The target is the acyl-CoA thioester hydrolase YbgC from Planctomycetota.

Target sequence: MSQTFQTTRRVEFRDTDAAGIVHFSAFLIYMEQVEHEFLRSLGLSVHHQLEDTSMSWPRVSVDCDYRGPAKFEDVLDVSLTIARIGSRSVTYRFHFERDELTFAEGTMTAVCCQVRPGHAPKSMEIPEWFKEKLEPFVDQTATT

Starting minibinder sequence: RKFFEKNFLKVHLRQVADDTWRLILRIIDKKGNVKDEKIILVPIDAKSKHKKEEAEATAEILSADFYDKYLN

Here is the predicted structure of the unmutated complex.
């Protein structure tokens, strides 16, 4: 059975445009914050020091369907699952809702990279100790 | 405004080269039909240390412009 990570985000005044509606860019920030919070809940981070290098997770793509006008002071229920774990990448799935009304949904793909001072980041295989903590959250969509 | 009663905005932002991100903006109705689309290649200095942040800031401006024309 797959698990879902759940948290909340309050729409702050700076997240809204002149019409009082949340910018899509705020949802990008929320997704990043929720990703970080999720990893912390597992004892992980988007950055790990290794022997001679570090491991990081640069974001390479994001999708967001902006479906409803969230406004200042709304508290959105946020669900995170994992759509896919590849050999070198993870795609996270996000859903923002309140009382069964969907405000946004999206995905974000991050690539596992080795970072060395003075060198360009280079993709690497996800360490097993990292991957195994993510596996319970993979949404298989085998149920209908 | 009644935009969200009939439609939603779909935004896709992806790095496609060291110096280029691709932004795709779509207006999609509740039946899944694409009502409007704009594809923009966003150039970013390949030497920048803040590529993601620069691409996201540009995407925010361009998305707001695209979306606002459907509110007015």
């Amino acid at each position: 059975m797959s698990q879902t990570f759940q948290t909340t985000r309050r729409v702050e005044f700076r997240d809204t445009d002149a019409a009082g509606i949340v910018h899509f860019s705020a949802f990008l920030i929320y997704m990043e914050q929720v990703e970080h919070e999720f990893l912390r809940s597992l004892g992980l981070s988007v950055h790990h020091q290794l022997e001679d290098t570090s491991m990081s997770w640069p974001r390479v793509s994001v999708d967001c369907d902006y479906r409803g006008p969230a406004k200042f002071e709304d508290v959105l229920d946020v669900s995170l699952t994992i759509a896919r774990i590849g050999s070198r990448s993870v795609t996270y799935r996000f859903h923002f809702e309140r009382d069964e009304l969907t405000f946004a949904e999206g995905t974000m793909t991050a690539v596992c990279c080795q970072v060395r001072p003075g060198h360009a980041p280079k993709s690497m295989e996800i360490p097993e100790w990292f991957k195994e903590k993510l596996e319970p959250f993979v949404d298989q969509t085998a149920t209908t | 405004r009644k935009f969200f009663e009939k439609n939603f905005l779909k935004v896709h932002l992806r790095q496609v080269a060291d110096d280029t991100w691709r932004l795709i903006l779509r207006i999609i109705d509740k039946k899944g039909n694409v009502k409007d689309e704009k594809i923009i290649l966003v150039p970013i200095d390949a030497k920048s240390k803040h590529k993601k942040e620069e691409a996201e800031a540009t995407a925010e401006i361009l998305s707001a412009d695209f979306y606002d024309k459907y509110l007015n």

All structures and binding outcomes here are predictions from modelled complexes, not measurements.

Does changing the binder's phenylalanine 4 to leucine and glutamate 60 to phenylalanine disrupt association? Yes, predicted association is weaker, so the starting design remains the baseline, the best design so far. In helix 1, Leu4 keeps Phe4's contacts with the target's Arg67–Pro69 loop but loses target Tyr66. In helix 2, Phe60 rests against target His23 and Ser25 without Glu60's hydrogen bond to Ser25. Either loss could matter.

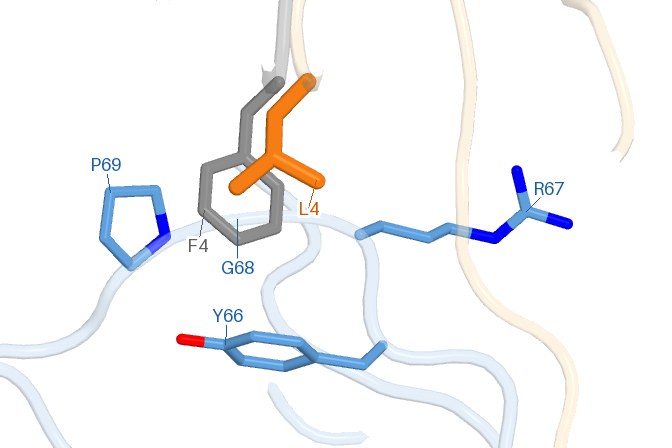
Phenylalanine 4 to leucine beside target Tyr66–Pro69, with the old side chain gray, the new one orange and target residues blue. Here and below, any dashes link polar atoms that lie close in one sampled model; the text follows the consensus of the predictions, so the two can differ.

What does leucine 9 to glutamate do to complex formation? It is predicted to be disfavoured, and the baseline stays. Leu9, in the binder's strand 1, lies against target Tyr66 and shares a backbone hydrogen bond with it. The variant cannot be placed reliably, but a charge probably suits this aromatic surface poorly.

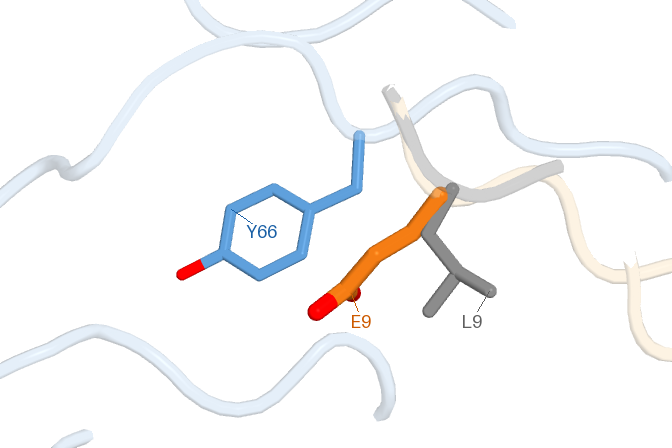
Leucine 9 to glutamate, overlaid on the baseline pose near target Tyr66.

Is binding gained or reduced with arginine 14 to phenylalanine and alanine 59 to methionine? Predicted binding is greatly reduced, and neither is kept. Arg14 in strand 1 touches target Ser61, while Ala59 in helix 2 only grazes target Phe24. Methionine might crowd the interface, but no dependable model shows the cause.

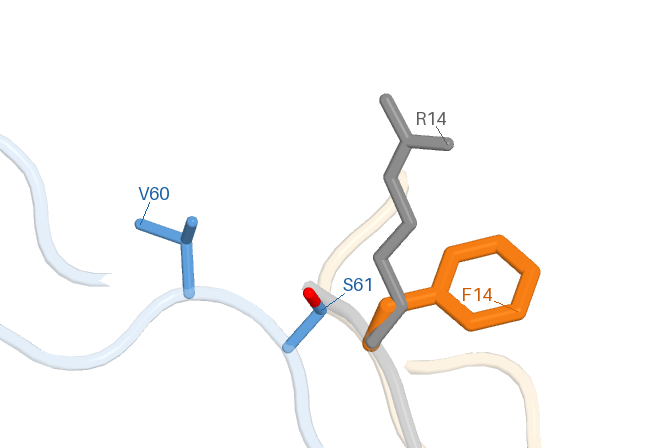
Arginine 14 to phenylalanine, overlaid on the baseline pose near target Val60 and Ser61.

Should we worry about leucine 9 to serine with valine 11 to methionine? Yes, binding is predicted to worsen sharply, and both are dropped. In strand 1, Leu9 covers target Tyr66, while Val11 touches target Phe24 and pairs with the backbone of Cys64. The variant's placement is uncertain; lost packing at 9 or extra bulk at 11 could unsettle the strand.

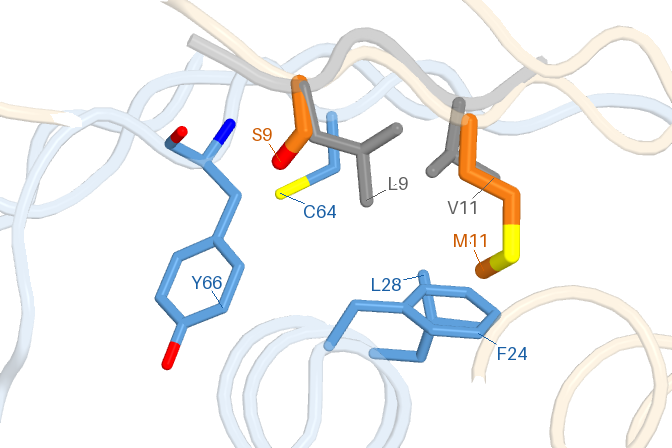
Leucine 9 to serine and valine 11 to methionine, overlaid on the baseline pose near target Phe24, Leu28, Cys64 and Tyr66.

What is the binding consequence of phenylalanine 4 to leucine with phenylalanine 8 to tyrosine? Much weaker predicted binding, so the baseline holds. Phe4 ordinarily covers target Tyr66–Pro69, and Phe8 in strand 1 lies across target Asp65 and Arg67. The variant has no trustworthy pose, and the two effects cannot be separated.

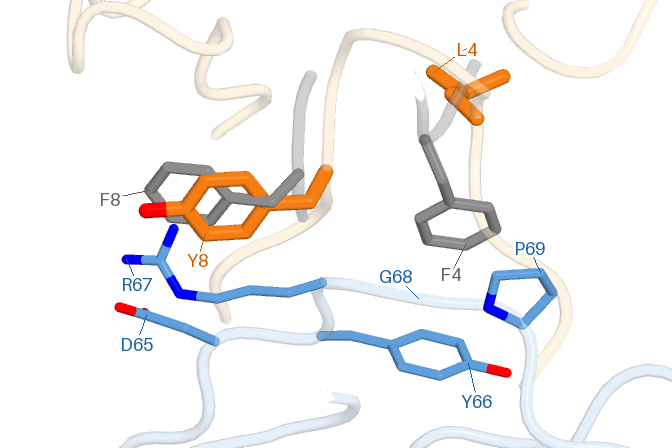
Phenylalanine 4 to leucine and phenylalanine 8 to tyrosine, overlaid on the baseline pose near target Asp65–Pro69.

Does lysine 52 to tyrosine make this a weaker binder? No, it is predicted to be far stronger, and becomes the baseline. Lys52 in helix 2 holds a positive charge against the target's positive Arg59. Tyr52 keeps that contact and reaches target Val62, probably replacing repulsion with useful packing. Nearby, binder Glu53 gains a salt bridge to Arg59, and binder Glu56 meets target Leu28.

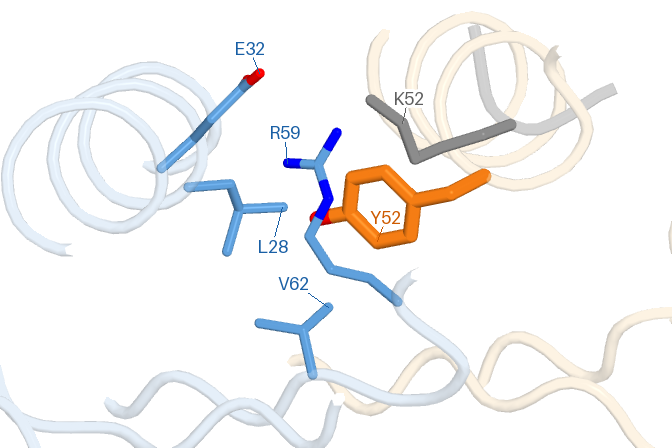
Lysine 52 to tyrosine among target Leu28, Glu32, Arg59 and Val62.

Does tyrosine 67 to threonine disrupt association? No, predicted association is about the same, and the baseline keeps tyrosine. This helix 2 position loses its contact with target Phe24, while binder Leu9 gains one, which may compensate.

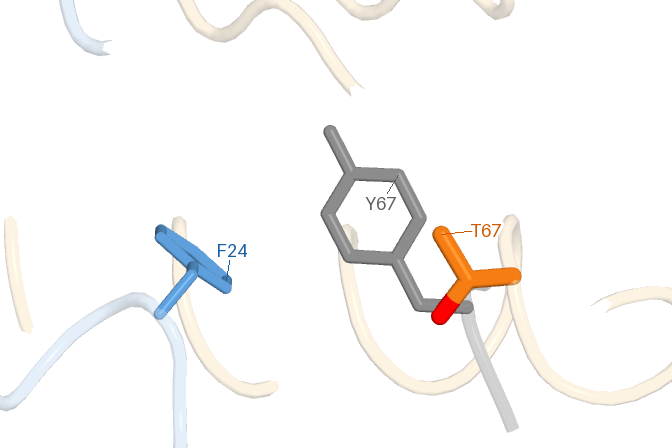
Tyrosine 67 to threonine beside target Phe24.

How do phenylalanine 4 to leucine and lysine 10 to methionine affect complex formation? It is predicted to be strongly disfavoured, so neither carries forward. This step removes both the ring against target Tyr66–Pro69 and the strand 1 charge that pairs with target Asp65. Either could contribute, though no reliable complex emerges to confirm it.

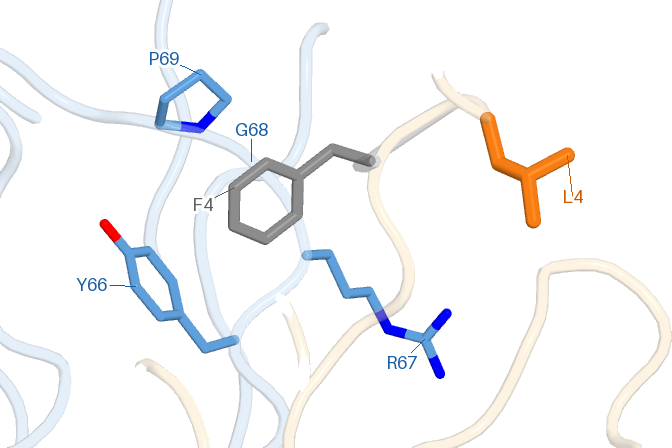
Phenylalanine 4 to leucine, overlaid on the baseline pose near target Tyr66–Pro69.

Is binding gained or reduced with leucine 9 to asparagine? It is predicted to fall steeply, and leucine stays. The variant's pose is unresolved. Because asparagine is neutral and close to leucine in size, the result suggests that the contact with target Tyr66 needs a nonpolar side chain.

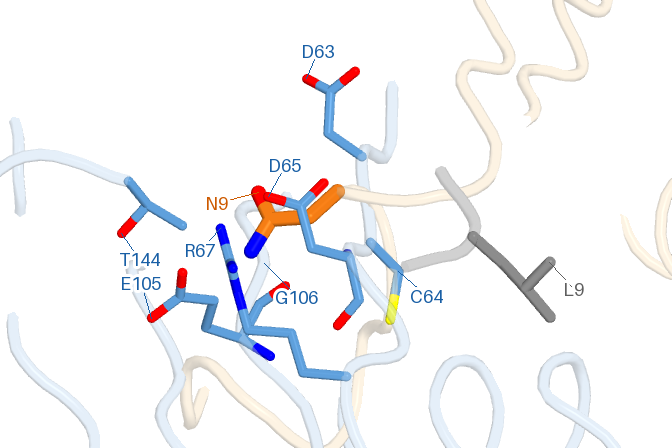
Leucine 9 to asparagine, overlaid on the baseline pose with target residues including Asp63–Asp65 and Arg67.

Is there cause for concern in phenylalanine 4 to tyrosine with tyrosine 52 to phenylalanine? No, predicted binding is about equal, and the baseline is unchanged. Tyr4 still covers target Tyr66–Pro69, Phe52 still meets target Arg59 and Val62, and binder Glu60 now touches target His23. The rings seem to matter more than the hydroxyls.

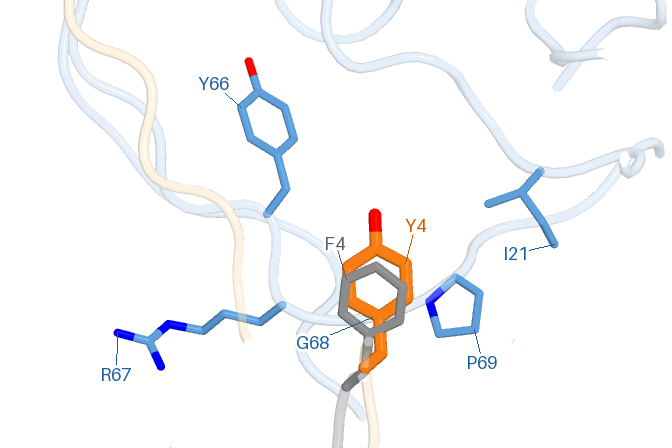
Phenylalanine 4 to tyrosine beside target Ile21 and Tyr66–Pro69.

What follows for binding from phenylalanine 4 to leucine with phenylalanine 8 to methionine? Reduced predicted binding, so both phenylalanines remain. Met8 preserves the contacts with target Asp65 and Arg67, whereas Leu4 loses Arg67. Flat rings may cover this surface better, though neither substitution is tested alone.

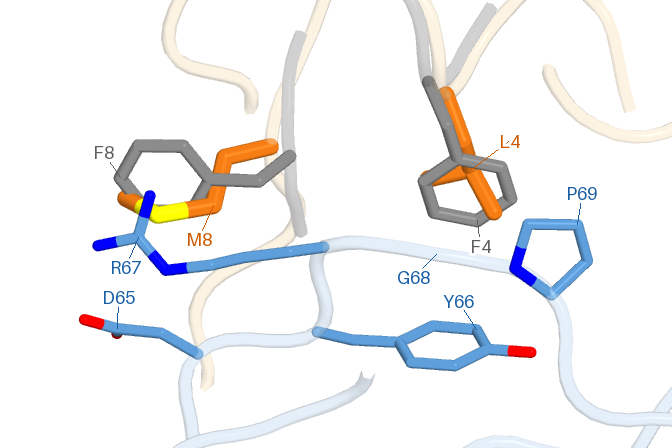
Phenylalanine 4 to leucine and phenylalanine 8 to methionine beside target Asp65–Pro69.

Would leucine 13 to tyrosine give a weaker binder? Yes, it is predicted to be weaker and is set aside. In strand 1, Tyr13 keeps the backbone hydrogen bond to target Val62 but loses leucine's packing there, perhaps because the ring fits poorly. Binder Glu60 also leaves target Ser25. New contacts from binder Phe4, Leu9 and Trp21 to target Ile21, Phe24 and Arg59, respectively, apparently do not compensate.

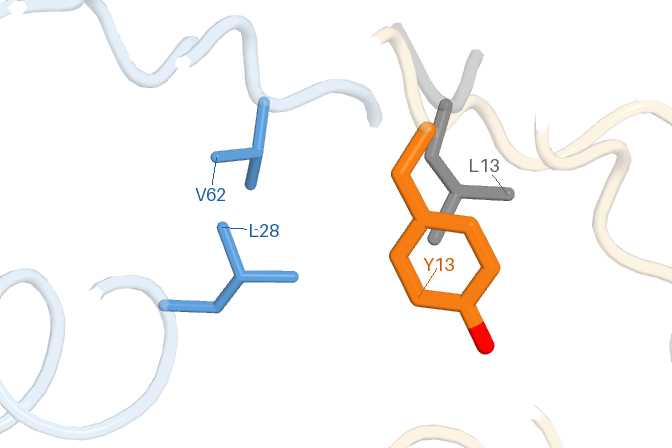
Leucine 13 to tyrosine beside target Leu28 and Val62.

Do lysine 10 to tyrosine and tryptophan 21 to alanine disrupt association? Yes, severe disruption is predicted, and the baseline stands. Tyr10 touches target Asp63 but gives up the Asp65 salt bridge, while Ala21 in strand 2 loses tryptophan's contact with target Val60. Binder Leu13 and Tyr52 stop packing against target Val62, and binder Glu56 replaces Glu53 opposite target Arg59. Either substitution could be responsible.

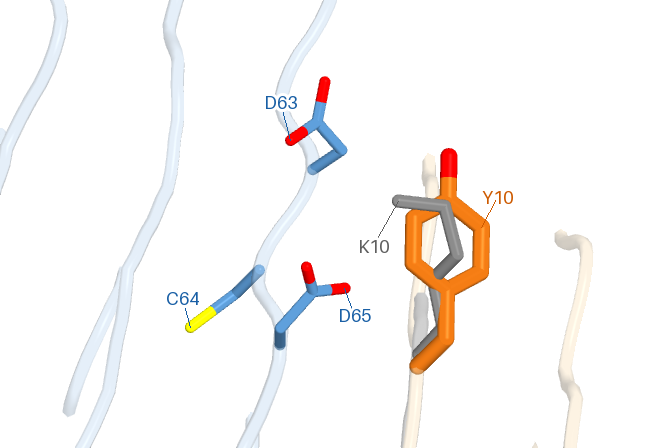
Lysine 10 to tyrosine beside target Asp63–Asp65.

What happens to complex formation with leucine 9 to arginine? It is predicted to be strongly disfavoured, so Leu9 is retained. No convincing pose results. A positive charge thus joins the negative and neutral polar replacements in faring poorly, supporting a need for hydrophobic contact with target Tyr66.

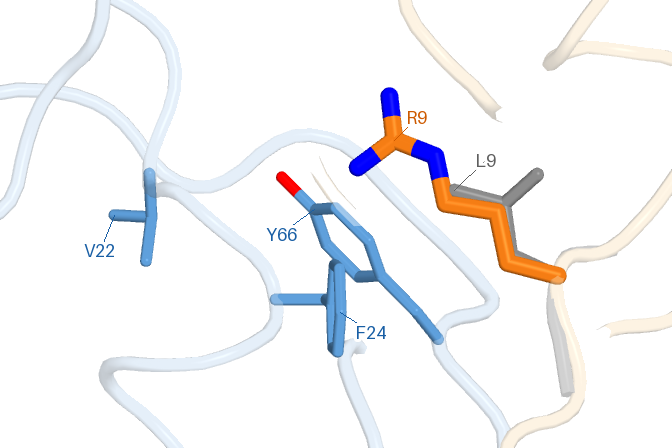
Leucine 9 to arginine, overlaid on the baseline pose near target Val22, Phe24 and Tyr66.

Is binding gained or reduced with phenylalanine 8 to asparagine and tyrosine 52 to lysine? Predicted binding is greatly reduced, and both are discarded. The binder's position is uncertain, but Lys52 presumably restores the repulsion with target Arg59. Losing the ring over target Asp65 and Arg67 may add to the cost.

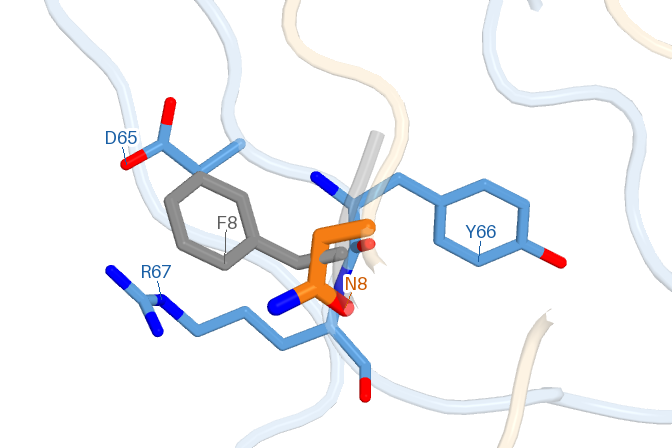
Phenylalanine 8 to asparagine, overlaid on the baseline pose near target Asp65–Arg67.

Should we worry about lysine 10 to arginine with glutamate 60 to lysine? No, binding is predicted to improve, and both enter the baseline. Arg10 keeps the salt bridge to target Asp65 and adds packing there, despite the like charge of target Arg67 nearby. Lys60 reaches target His23 as well as Ser25. Binder Leu9 and Leu25 meet target Phe24 as binder Ser63 leaves it, and Phe4 gains target Ile21. Broader packing may explain the gain, which belongs to the pair.

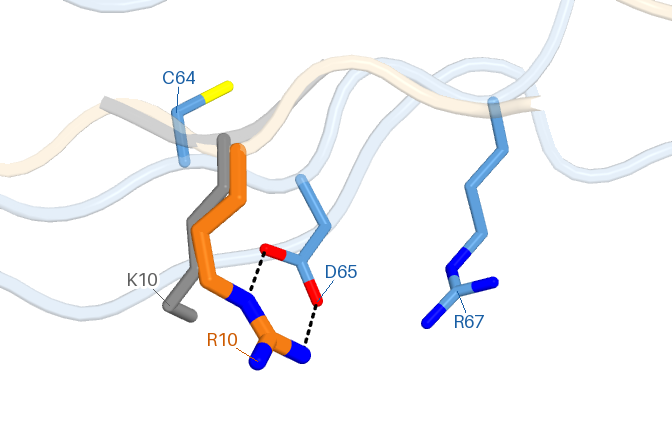
Lysine 10 to arginine beside target Cys64, Asp65 and Arg67.

What is the binding consequence of arginine 14 to lysine with glutamate 56 to valine? Enhanced predicted binding, so both are kept. Lys14 touches target Ser61 as arginine does. In helix 2, Val56 extends the contact with target Leu28 to Ser25 and Ile29, plausibly suiting this largely nonpolar patch better than a charge. Binder Tyr52 now touches target Leu28 and Glu32 and hydrogen-bonds to Leu28's backbone, while binder His12 loses its packing against target Asp63. This step isolates neither substitution.

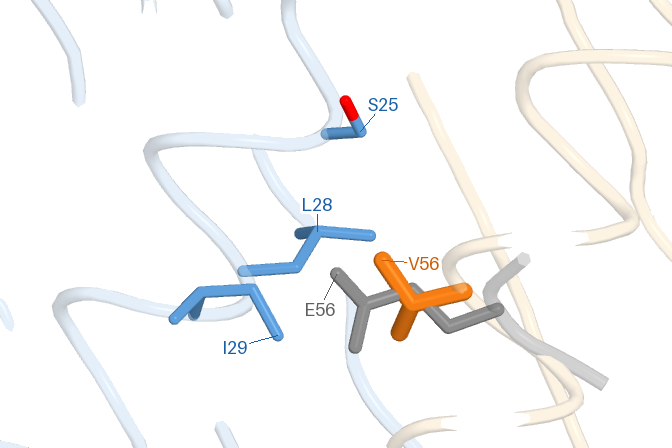
Glutamate 56 to valine beside target Ser25, Leu28 and Ile29.

The best design overall carries Arg10, Lys14, Tyr52, Val56 and Lys60, and is predicted to bind far better than the start, with a confidently modelled interface.

Final sequence: RKFFEKNFLRVHLKQVADDTWRLILRIIDKKGNVKDEKIILVPIDAKSKHKYEEAVATAKILSADFYDKYLN

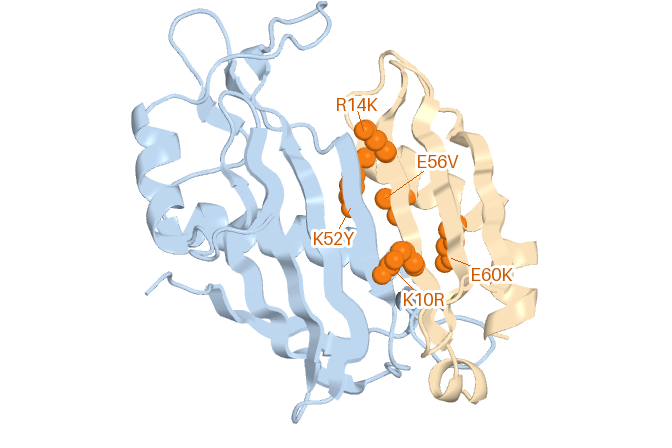
The final complex, with the target pale blue, the binder pale orange and side chains that differ from the start as orange spheres.

The predictions favour a binder whose residues 9, 11, 13 and 15 pair backbone to backbone with target Tyr66, Cys64, Val62 and Val60. Along that strand, they favour nonpolar Leu9, Val11 and Leu13, and a positive residue at 10 facing target Asp65. Aromatic rings at binder positions 4, 8 and 21 appear useful, though the evidence for these, as for 10 and 11, comes from paired substitutions.

On helix 2, the clearest preference is an uncharged aromatic ring at 52 against target Arg59 and Val62. Val56 and Lys60 accompany further predicted gains, while binder position 67 tolerates threonine. The models argue against polar or charged residues at 9, tyrosine at 13 and lysine at 52, and, less directly, against leucine at 4 or removing the charge at 10.